The target was the Glc operon protein GlcG from Pseudomonadota.

Target sequence: MNQRPCLSDPDVQAMAQAARAFARQQRWAVTVAIVDDGGHLLHLQRLEDASPMSVEMATAKARTAALTRRPTQFYEELILGQGRLSFLATPMTGLLEGGLPIRIGDTVVGAIAVSGVTSAQDTQVAQAGIDALNRD

Starting minibinder sequence: SAEAAAVEAALREYRRVVGDTQRFLRRSRNPVDRRIAERLLEILYEAAGELSNGMRFPDPKERQEALDQAISTVEKVDPLLRELEALARARAQ

Modelled complex:
């Protein structure tokens, strides 16, 4: 039986706090979602003025990033950049940029995702959360 | 202003492509085609909401970034809808 790293409650809270702080500093109204490596919810917060739809989008992006071990930008590029229409027929959701896998060492232990502003801005908020985890 | 004109042009394109996608959904009986069209609508609605949110920012560079992404998104969705329509038409023949 192998041992695997996993996110602790303090890890999740540190990432969530950093993501929210960054979004508030920018005055961006977003939803932040953090999931474990199975795509199950660990943290979800819709900031003031973020649209209700951003809750579902952030949650879906986080799940997809965790389960596929890829930034969701990869799927956005396939669909919108390369015109891969058939990807929209699959049951996959959360196919727009804004979701990033969380790694400890070489292991994906979960994902963080953001929705509510532009694709690049969503990713910046998510990255701010990851940067808080990677402090030494 | 030039920014207001560009925002209105982008919104007009969103309304056009959303309307075309909704018409496709009203006519289609194919469950796969319907799933694709529903996902195109979700993409369009999220992008329009992001444009609306972005236009409230005081920094004109942030407003321009939101506008550029909104334009790029609708320009990429429109041909996907046209491809879907063409595939559906080919099956009906």
């Amino acid at each position: 039986m192998n041992q695997r790293p996993c996110l602790s409650d303090p890890d999740v809270q540190a990432m969530a706090q950093a993501a929210r702080a960054f979004a508030r500093q920018q005055r961006w109204a977003v939803t932040v979602a953090i999931v474990d490596d199975g795509g199950h919810l660990l943290h979800l917060q819709r900031l003031e003025d973020a649209s209700p739809m951003s809750v579902e989008m952030a949650t879906a992006k986080a799940r997809t990033a965790a389960l596929t071990r890829r930034p969701t930008q990869f799927y956005e590029e396939l669909i919108l950049g390369q015109g891969r229409l058939s990807f929209l027929a699959t049951p996959m959701t959360g196919l727009l940029e804004g979701g990033l896998p969380i790694r400890i060492g070489d292991t994906v232990v979960g994902a963080i995702a953001v929705s509510g502003v532009t694709s690049a801005q969503d990713t910046q908020v998510a990255q701010a959360g990851i940067d808080a985890l990677n402090r030494d | 202003s030039a920014e207001a004109a560009a925002v209105e042009a982008a919104l007009r394109e969103y309304r056009r492509v959303v309307g075309d996608t909704q018409r496709f959904l009203r006519r289609s009986r194919n469950p796969v085609d319907r799933r694709i069209a529903e996902r195109l609508l979700e993409i369009l609605y999220e992008a329009a909401g992001e444009l609306s949110n972005g236009m409230r920012f005081p920094d004109p560079k942030e407003r321009q970034e939101a506008l550029d992404q909104a334009i790029s998104t609708v320009e990429k969705v429109d041909p996907l809808l046209r491809e879907l329509e063409a595939l559906a038409r080919a099956r009906a023949q």

Nothing was measured at the bench; all structures and effects on binding were computed.

## Mutant 1: E46N

Binder E46, in helix 2, lay against target M57 and L96, formed a salt bridge with K61 and hydrogen-bonded to S115, but also sat near the target's acidic D122. The replacement E46N was predicted to stabilize binding. Asparagine kept the M57 and L96 contacts while losing the polar interactions, so relief of the repulsion from D122 probably outweighed those losses. E46N entered the parent sequence, the running best against which each mutant was compared.

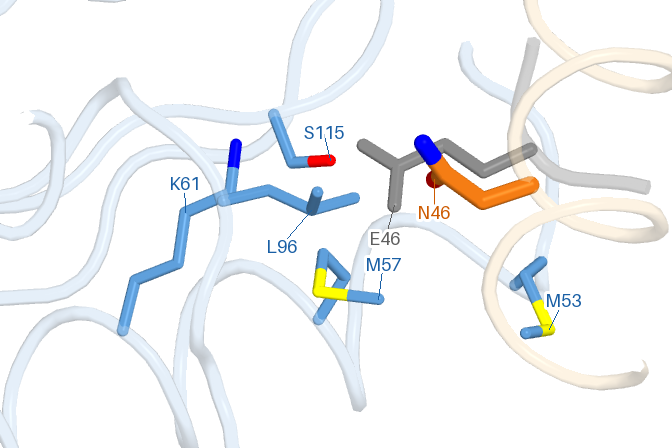
E46N, with the old side chain in gray, the new one in orange, and target M53, M57, K61, L96 and S115 in blue. The close-ups each come from a single predicted structure, whose polar contacts are dashed; the text follows the consensus of the predictions, so the two can differ.

## Mutant 2: R35L and N53I

In binder helix 2, R35 touched target A89 and hydrogen-bonded to its backbone, while N53 bonded to the backbone of target A29 and G116. With R35L and N53I, predicted affinity fell, and neither was kept. L35 still met A89, but I53 only grazed target D49 and G116. Aliphatic side chains cannot form hydrogen bonds, which plausibly explained the decline, although the share of each replacement was unresolved.

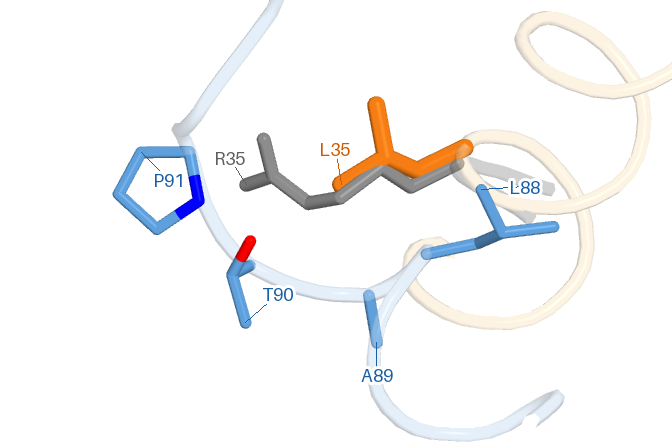
R35L beside target L88, A89, T90 and P91.

## Mutant 3: F57D

F57, in the binder loop between helices 2 and 3, rested on target W28. F57D was expected to make binding neither appreciably stronger nor weaker. Aspartate formed a salt bridge with target R27, and binder E62 gained a hydrogen bond to target Q121, perhaps offsetting the lost aromatic contact. The parent sequence was retained.

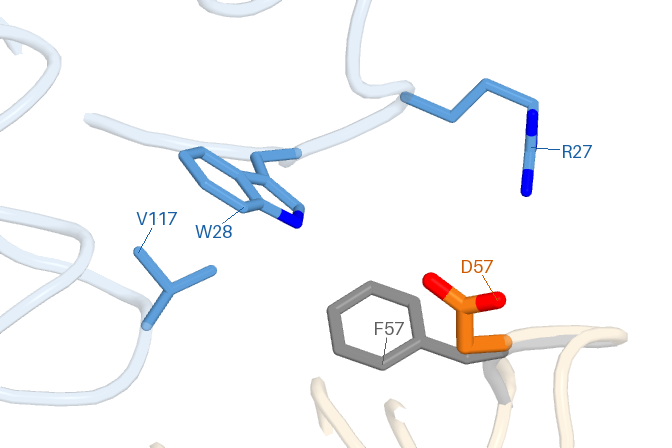
F57D with target R27, W28 and V117.

## Mutant 4: R39V and L80F

Binder R39, in helix 2, contacted target L88 and hydrogen-bonded to the backbone of T90 and M92. Binder L80, in helix 3, nestled against target I79, G83 and L85. The computed consequence of R39V with L80F was a large loss in complex formation, and both were discarded. The binder could not be placed reliably, leaving no new contacts to interpret. Lost hydrogen bonding at position 39, crowding by the phenyl ring at position 80, or both may have been responsible.

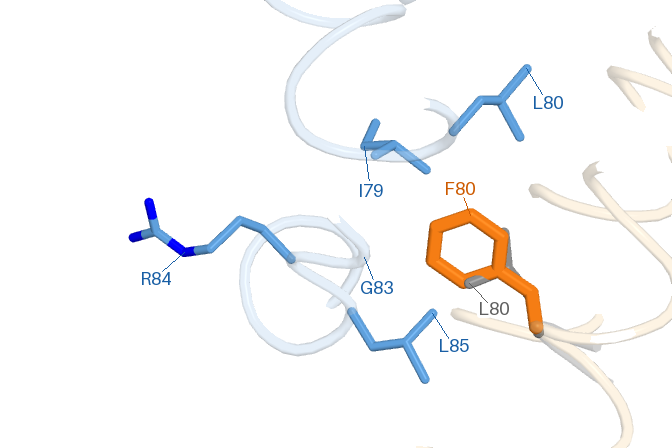
Binder L80F with target I79, L80, G83, R84 and L85.

## Mutant 5: Q69T and E83F

In binder helix 3, Q69 touched target T118 and S119 and hydrogen-bonded to the serine's backbone and side chain, while E83 lay against target L85. Together, Q69T and E83F were modelled as destabilizing for binding and were dropped. T69 retained only the T118 contact, and F83 still met L85. Threonine was probably too short to reach S119, though the phenylalanine may also have contributed.

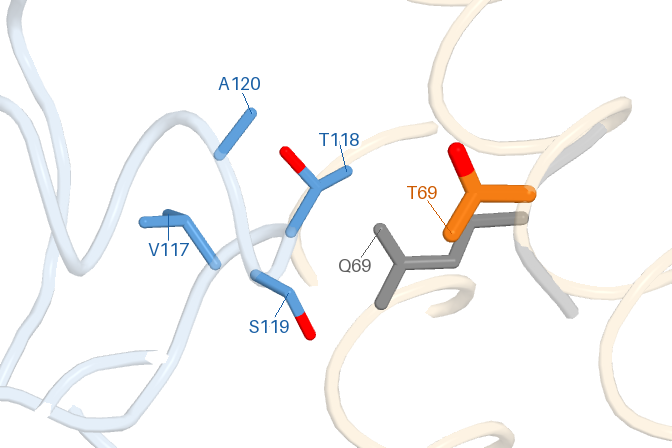
Q69T near target V117, T118, S119 and A120.

## Mutant 6: E62Q

Binder E62, in helix 3, accepted a hydrogen bond from target W28. When the binder carried E62Q, its predicted affinity held about steady. Glutamine preserved that bond, suggesting that it did not require a charge. Binder R56 also gained a hydrogen bond to the backbone of target D49, without evident benefit. The parent sequence kept E62.

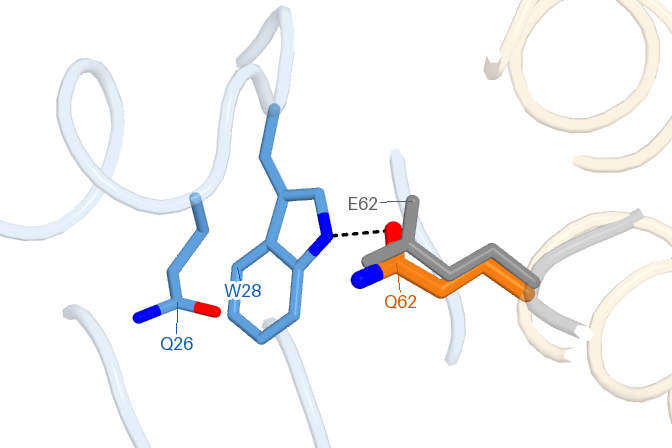
E62Q with target Q26 and W28.

## Mutant 7: E83L

Binder E83 leaned on target L85. The calculations gave reason to expect weaker binding with E83L, which was not adopted. Leucine touched the same residue, so the contacts did not explain the result. One possibility was that this position remained partly exposed to water and better suited a polar group.

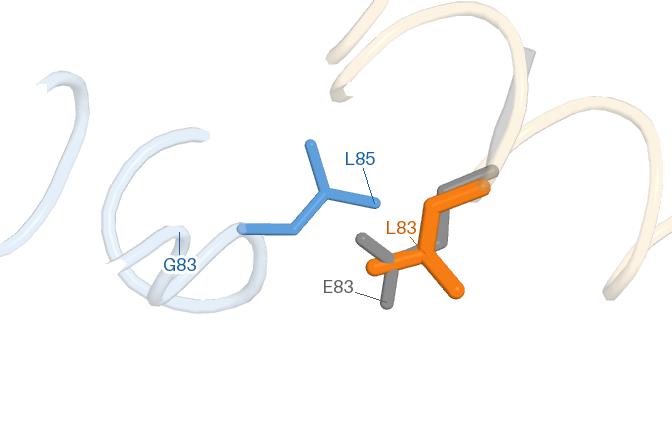
E83L beside target G83 and L85.

## Mutant 8: E83D

E83D shortened the binder side chain adjoining target L85 while preserving its charge. It made essentially no difference to predicted complex formation. Aspartate scarcely reached L85, implying that close packing here mattered less than polarity. E83 remained in the parent sequence.

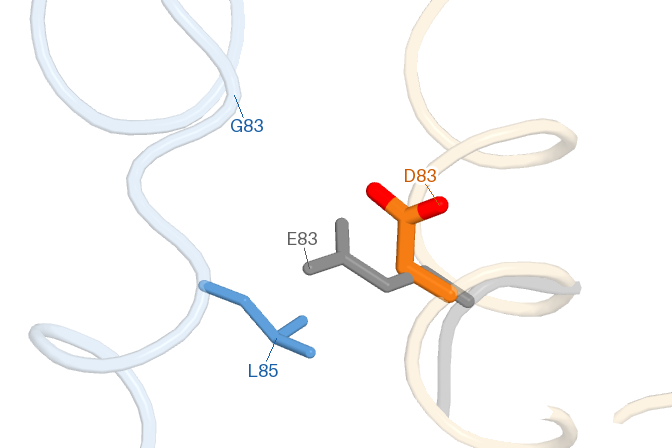
E83D beside target G83 and L85.

## Mutant 9: R35M and E62R

Binder R35 hydrogen-bonded to the backbone of target A89, and binder E62 to target W28. The computed verdict on R35M with E62R was less stable binding, and the pair was set aside. M35 contacted target A89 and T90 without a hydrogen bond, while R62 lay on W28 and bonded to target Q26. Elsewhere, binder R56 gained a bond to the backbone of target D49, but binder Q69 lost its bonds to target S119. The losses may have outweighed the gains, but could not be assigned to either replacement alone.

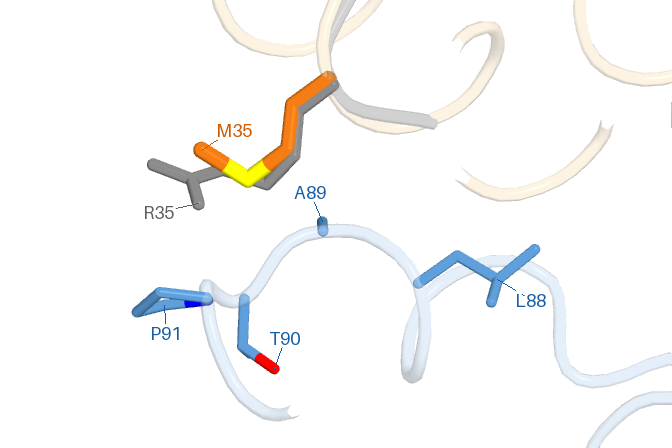
R35M with target L88, A89, T90 and P91.

## Mutant 10: E50V

Binder E50, in helix 2, touched target V117 and held its negative charge near target D122. With E50V, predicted affinity rose. Valine fitted against both V117 and T118 of the target. As at position 46, removing a carboxylate near D122 probably helped, here alongside added nonpolar contact. E50V joined E46N in the parent sequence.

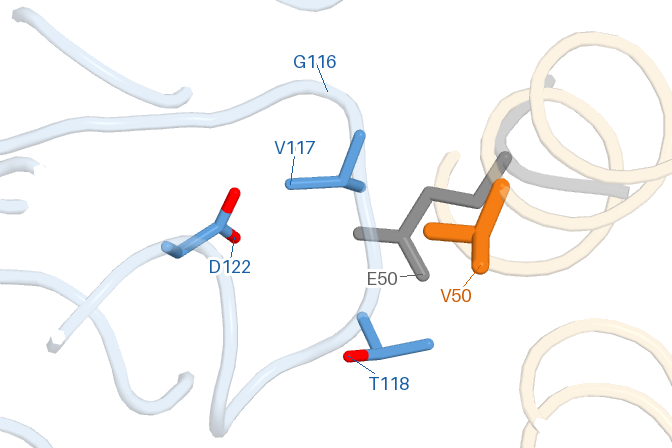
E50V with target G116, V117, T118 and D122.

## Mutant 11: P58V and A66E

Binder loop residue P58 only brushed target R27, and A66, in helix 3, made similarly marginal contact with target T118. P58V with A66E was expected to leave binding strength much as it was. V58 had no persistent partner, whereas E66 met T118 and hydrogen-bonded to target Q121. Binder N53 gained contact with target V117, and binder R56 touched target D49 and bonded to the backbone of R27. The cost of stripping water from polar groups may have cancelled these gains. Neither replacement was kept.

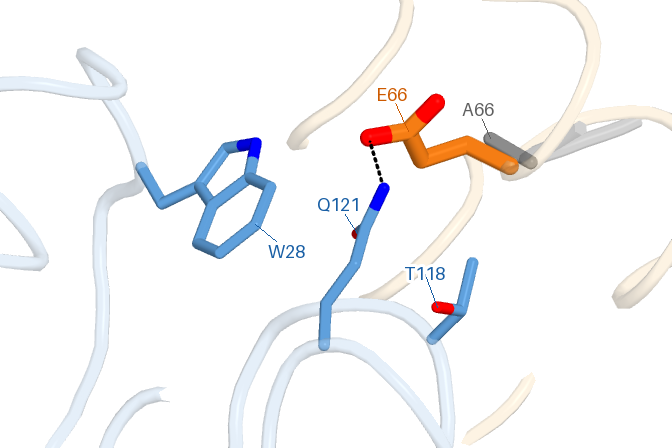
A66E with target W28, T118 and Q121.

## Mutant 12: F57Y

F57Y added a hydroxyl to the binder ring that rested on target W28. The modelled effect on complex formation was negligible, and F57 stayed. Tyrosine kept the W28 contact, reached target V117 and hydrogen-bonded to the backbone of target A29. Binder R56, E62 and E65 gained bonds to the target's D49 backbone, W28 and Q121, respectively, while binder Q69 lost its packing against target S119. The added bonds may simply have replaced comparable ones with water.

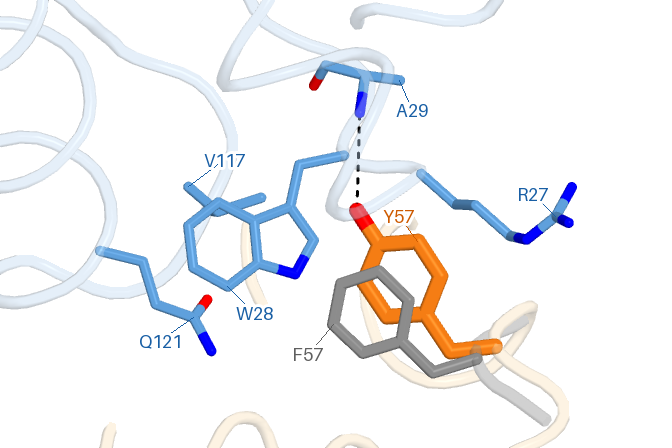
F57Y among target R27, W28, A29, V117 and Q121.

## Mutant 13: N46S and K76L

Binder N46 sat against target M57 and L96, and binder K76, in helix 3, against target L80. N46S with K76L was predicted to destabilize binding, and neither was carried forward. Serine lost M57 and only skimmed L96, whereas L76 maintained the contact lysine had made. Poorer packing at position 46 was a likely cause, although an effect of removing the lysine could not be excluded.

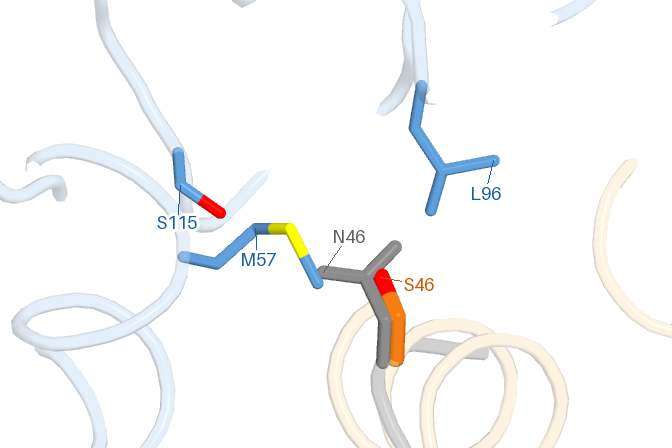
N46S with target M57, L96 and S115.

## Mutant 14: L80S

Binder L80 covered target I79, G83 and L85. When the binder carried L80S, its computed affinity fell. Serine retained only a glancing contact with L85, and binder I36 also lost touch with that target residue. Leucine therefore appeared to fill this hydrophobic patch and support neighbouring packing, and it remained in the parent sequence.

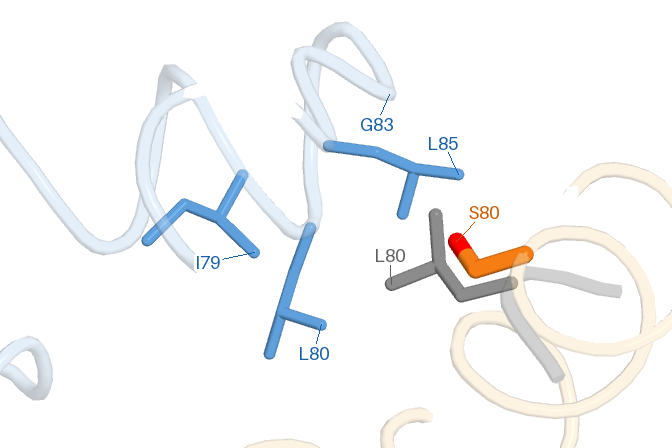
Binder L80S with target I79, L80, G83 and L85.

## Mutant 15: Q69R

Binder Q69 lay along target T118 and S119, hydrogen-bonding to the latter. There was reason to expect weaker binding from Q69R, which was rejected. Arginine touched only T118, and binder I43 lost contact with target L96. Since both threonine and arginine failed to engage S119, glutamine's length and amide group seemed well matched to this site.

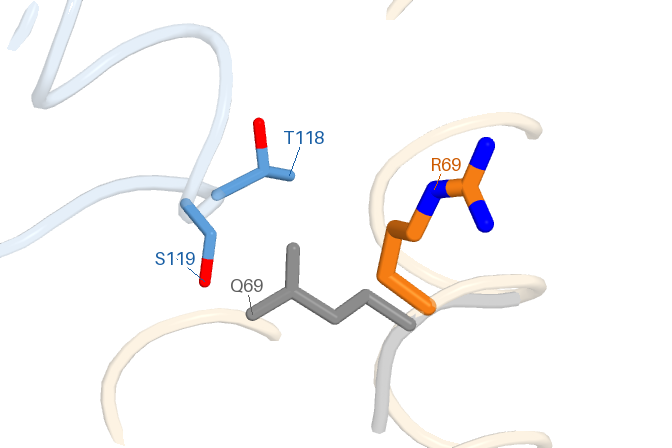
Q69R beside target T118 and S119.

## Mutant 16: L84I

Binder L84, in helix 3, was just within reach of target L85. L84I had no appreciable consequence for predicted complex formation. Isoleucine made equally faint contact, consistent with a peripheral position where branching mattered little. The parent sequence was unchanged.

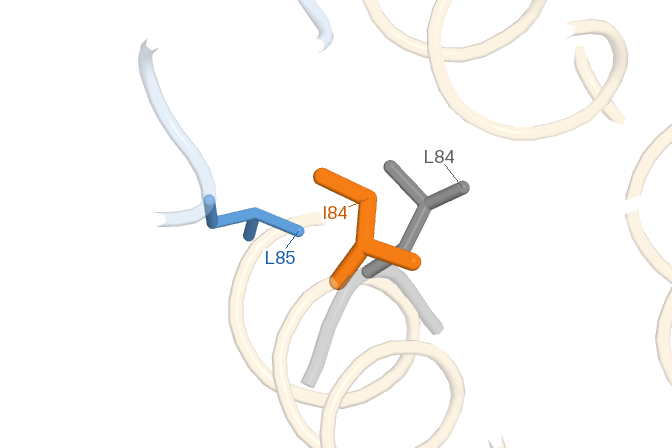
L84I near target L85.

## Mutant 17: R39Q and F57H

Binder R39 touched target L88 and bonded to the backbone of T90 and M92, while binder F57 lay on target W28. R39Q with F57H was computed to stabilize binding. Q39 stayed against L88 and hydrogen-bonded to the backbone of L88 and M92. H57 bonded to the backbone of target Q26 and leaned on target R27, as binder P58 now did too. Binder E62 gained bonds to target W28 and Q121, while binder Q69 lost its bond to the side chain of target S119. Better-placed hydrogen bonds and a closer loop fit may have produced the gain, but neither replacement was tested alone. Both entered the parent sequence.

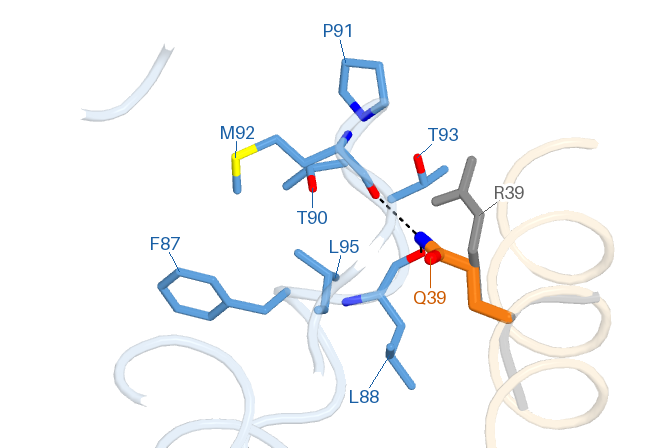
R39Q with target F87, L88, T90, P91, M92, T93 and L95.

## Mutant 18: R27E and P58D

The binder's own R27, in helix 1, had no lasting target contact, whereas binder P58 rested on the target's R27. With R27E and P58D, modelled affinity stayed about level. E27 likewise found no partner, and D58 formed a salt bridge with target R27. Binder R56 gained packing and a salt bridge with target D49, and binder Q69 regained its bond to the side chain of target S119. Surface salt bridges often contribute little, which may explain the result. Neither replacement was retained.

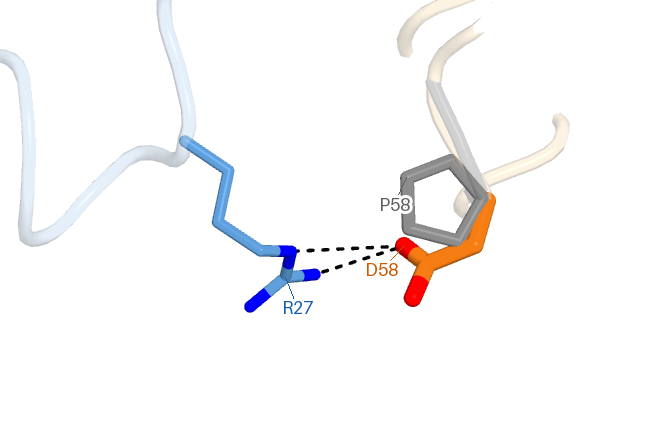
P58D beside target R27.

## Mutant 19: E83Q

E83Q removed the charge from the binder residue lying against target L85. Binding was expected to be about as strong as before, and E83 was kept. Glutamine preserved the L85 contact. Taken with the tolerance of aspartate and the penalty for leucine, this suggested a preference for polarity, with charge being optional.

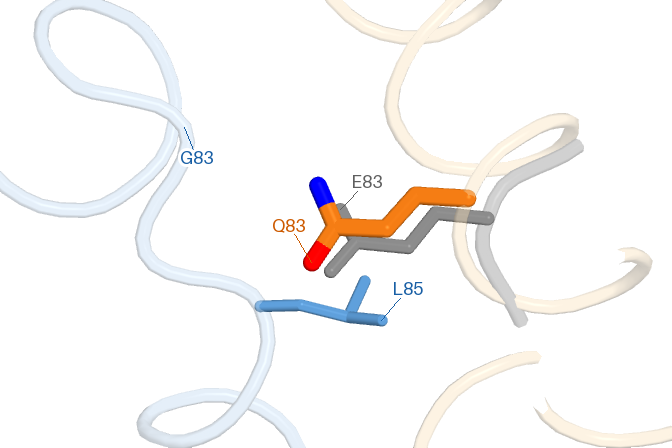
E83Q beside target G83 and L85.

## Overall design and target preferences

The best design carried R39Q, E46N, E50V and F57H, and was predicted to bind far better than the starting sequence, with a confidently modelled interface.

Final sequence: SAEAAAVEAALREYRRVVGDTQRFLRRSRNPVDRRIAEQLLEILYNAAGVLSNGMRHPDPKERQEALDQAISTVEKVDPLLRELEALARARAQ

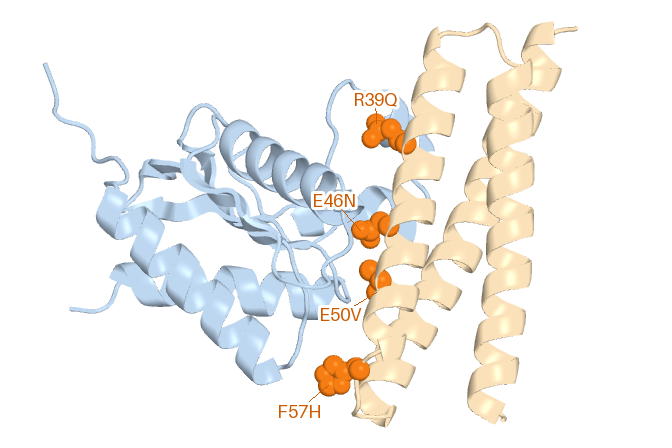
The whole final complex, with the target in pale blue, the binder in pale orange and the side chains that differ from the start as orange spheres.

The predictions favored a binder whose helices 2 and 3 covered the target's hydrophobic surface with medium-sized aliphatic side chains. Binder I36, L40, I43 and L80 together met target I79, L80, L85, L88, A89 and L96, although only position 80 among these was varied. Near target D122, uncharged residues large enough to pack were preferred to glutamate, namely asparagine at binder position 46 and valine at 50.

Around this surface, the favored design used the amides of Q39, N53 and Q69 to hydrogen-bond to the target backbone, with Q39 accompanied by H57 in the loop. Binder position 83 was best kept polar. Positions 57, 58, 62, 66 and 84 tolerated some change, and extra hydrogen bonds or salt bridges around the loop often brought no predicted gain.

The predictions argued against acidic side chains near target D122, and against serine at binder position 80, arginine at 69 and leucine at 83. Nonpolar replacements at 35, 39 and 53, serine at 46, threonine at 69 and phenylalanine at 80 also warranted caution, though each was disfavored only as part of a pair.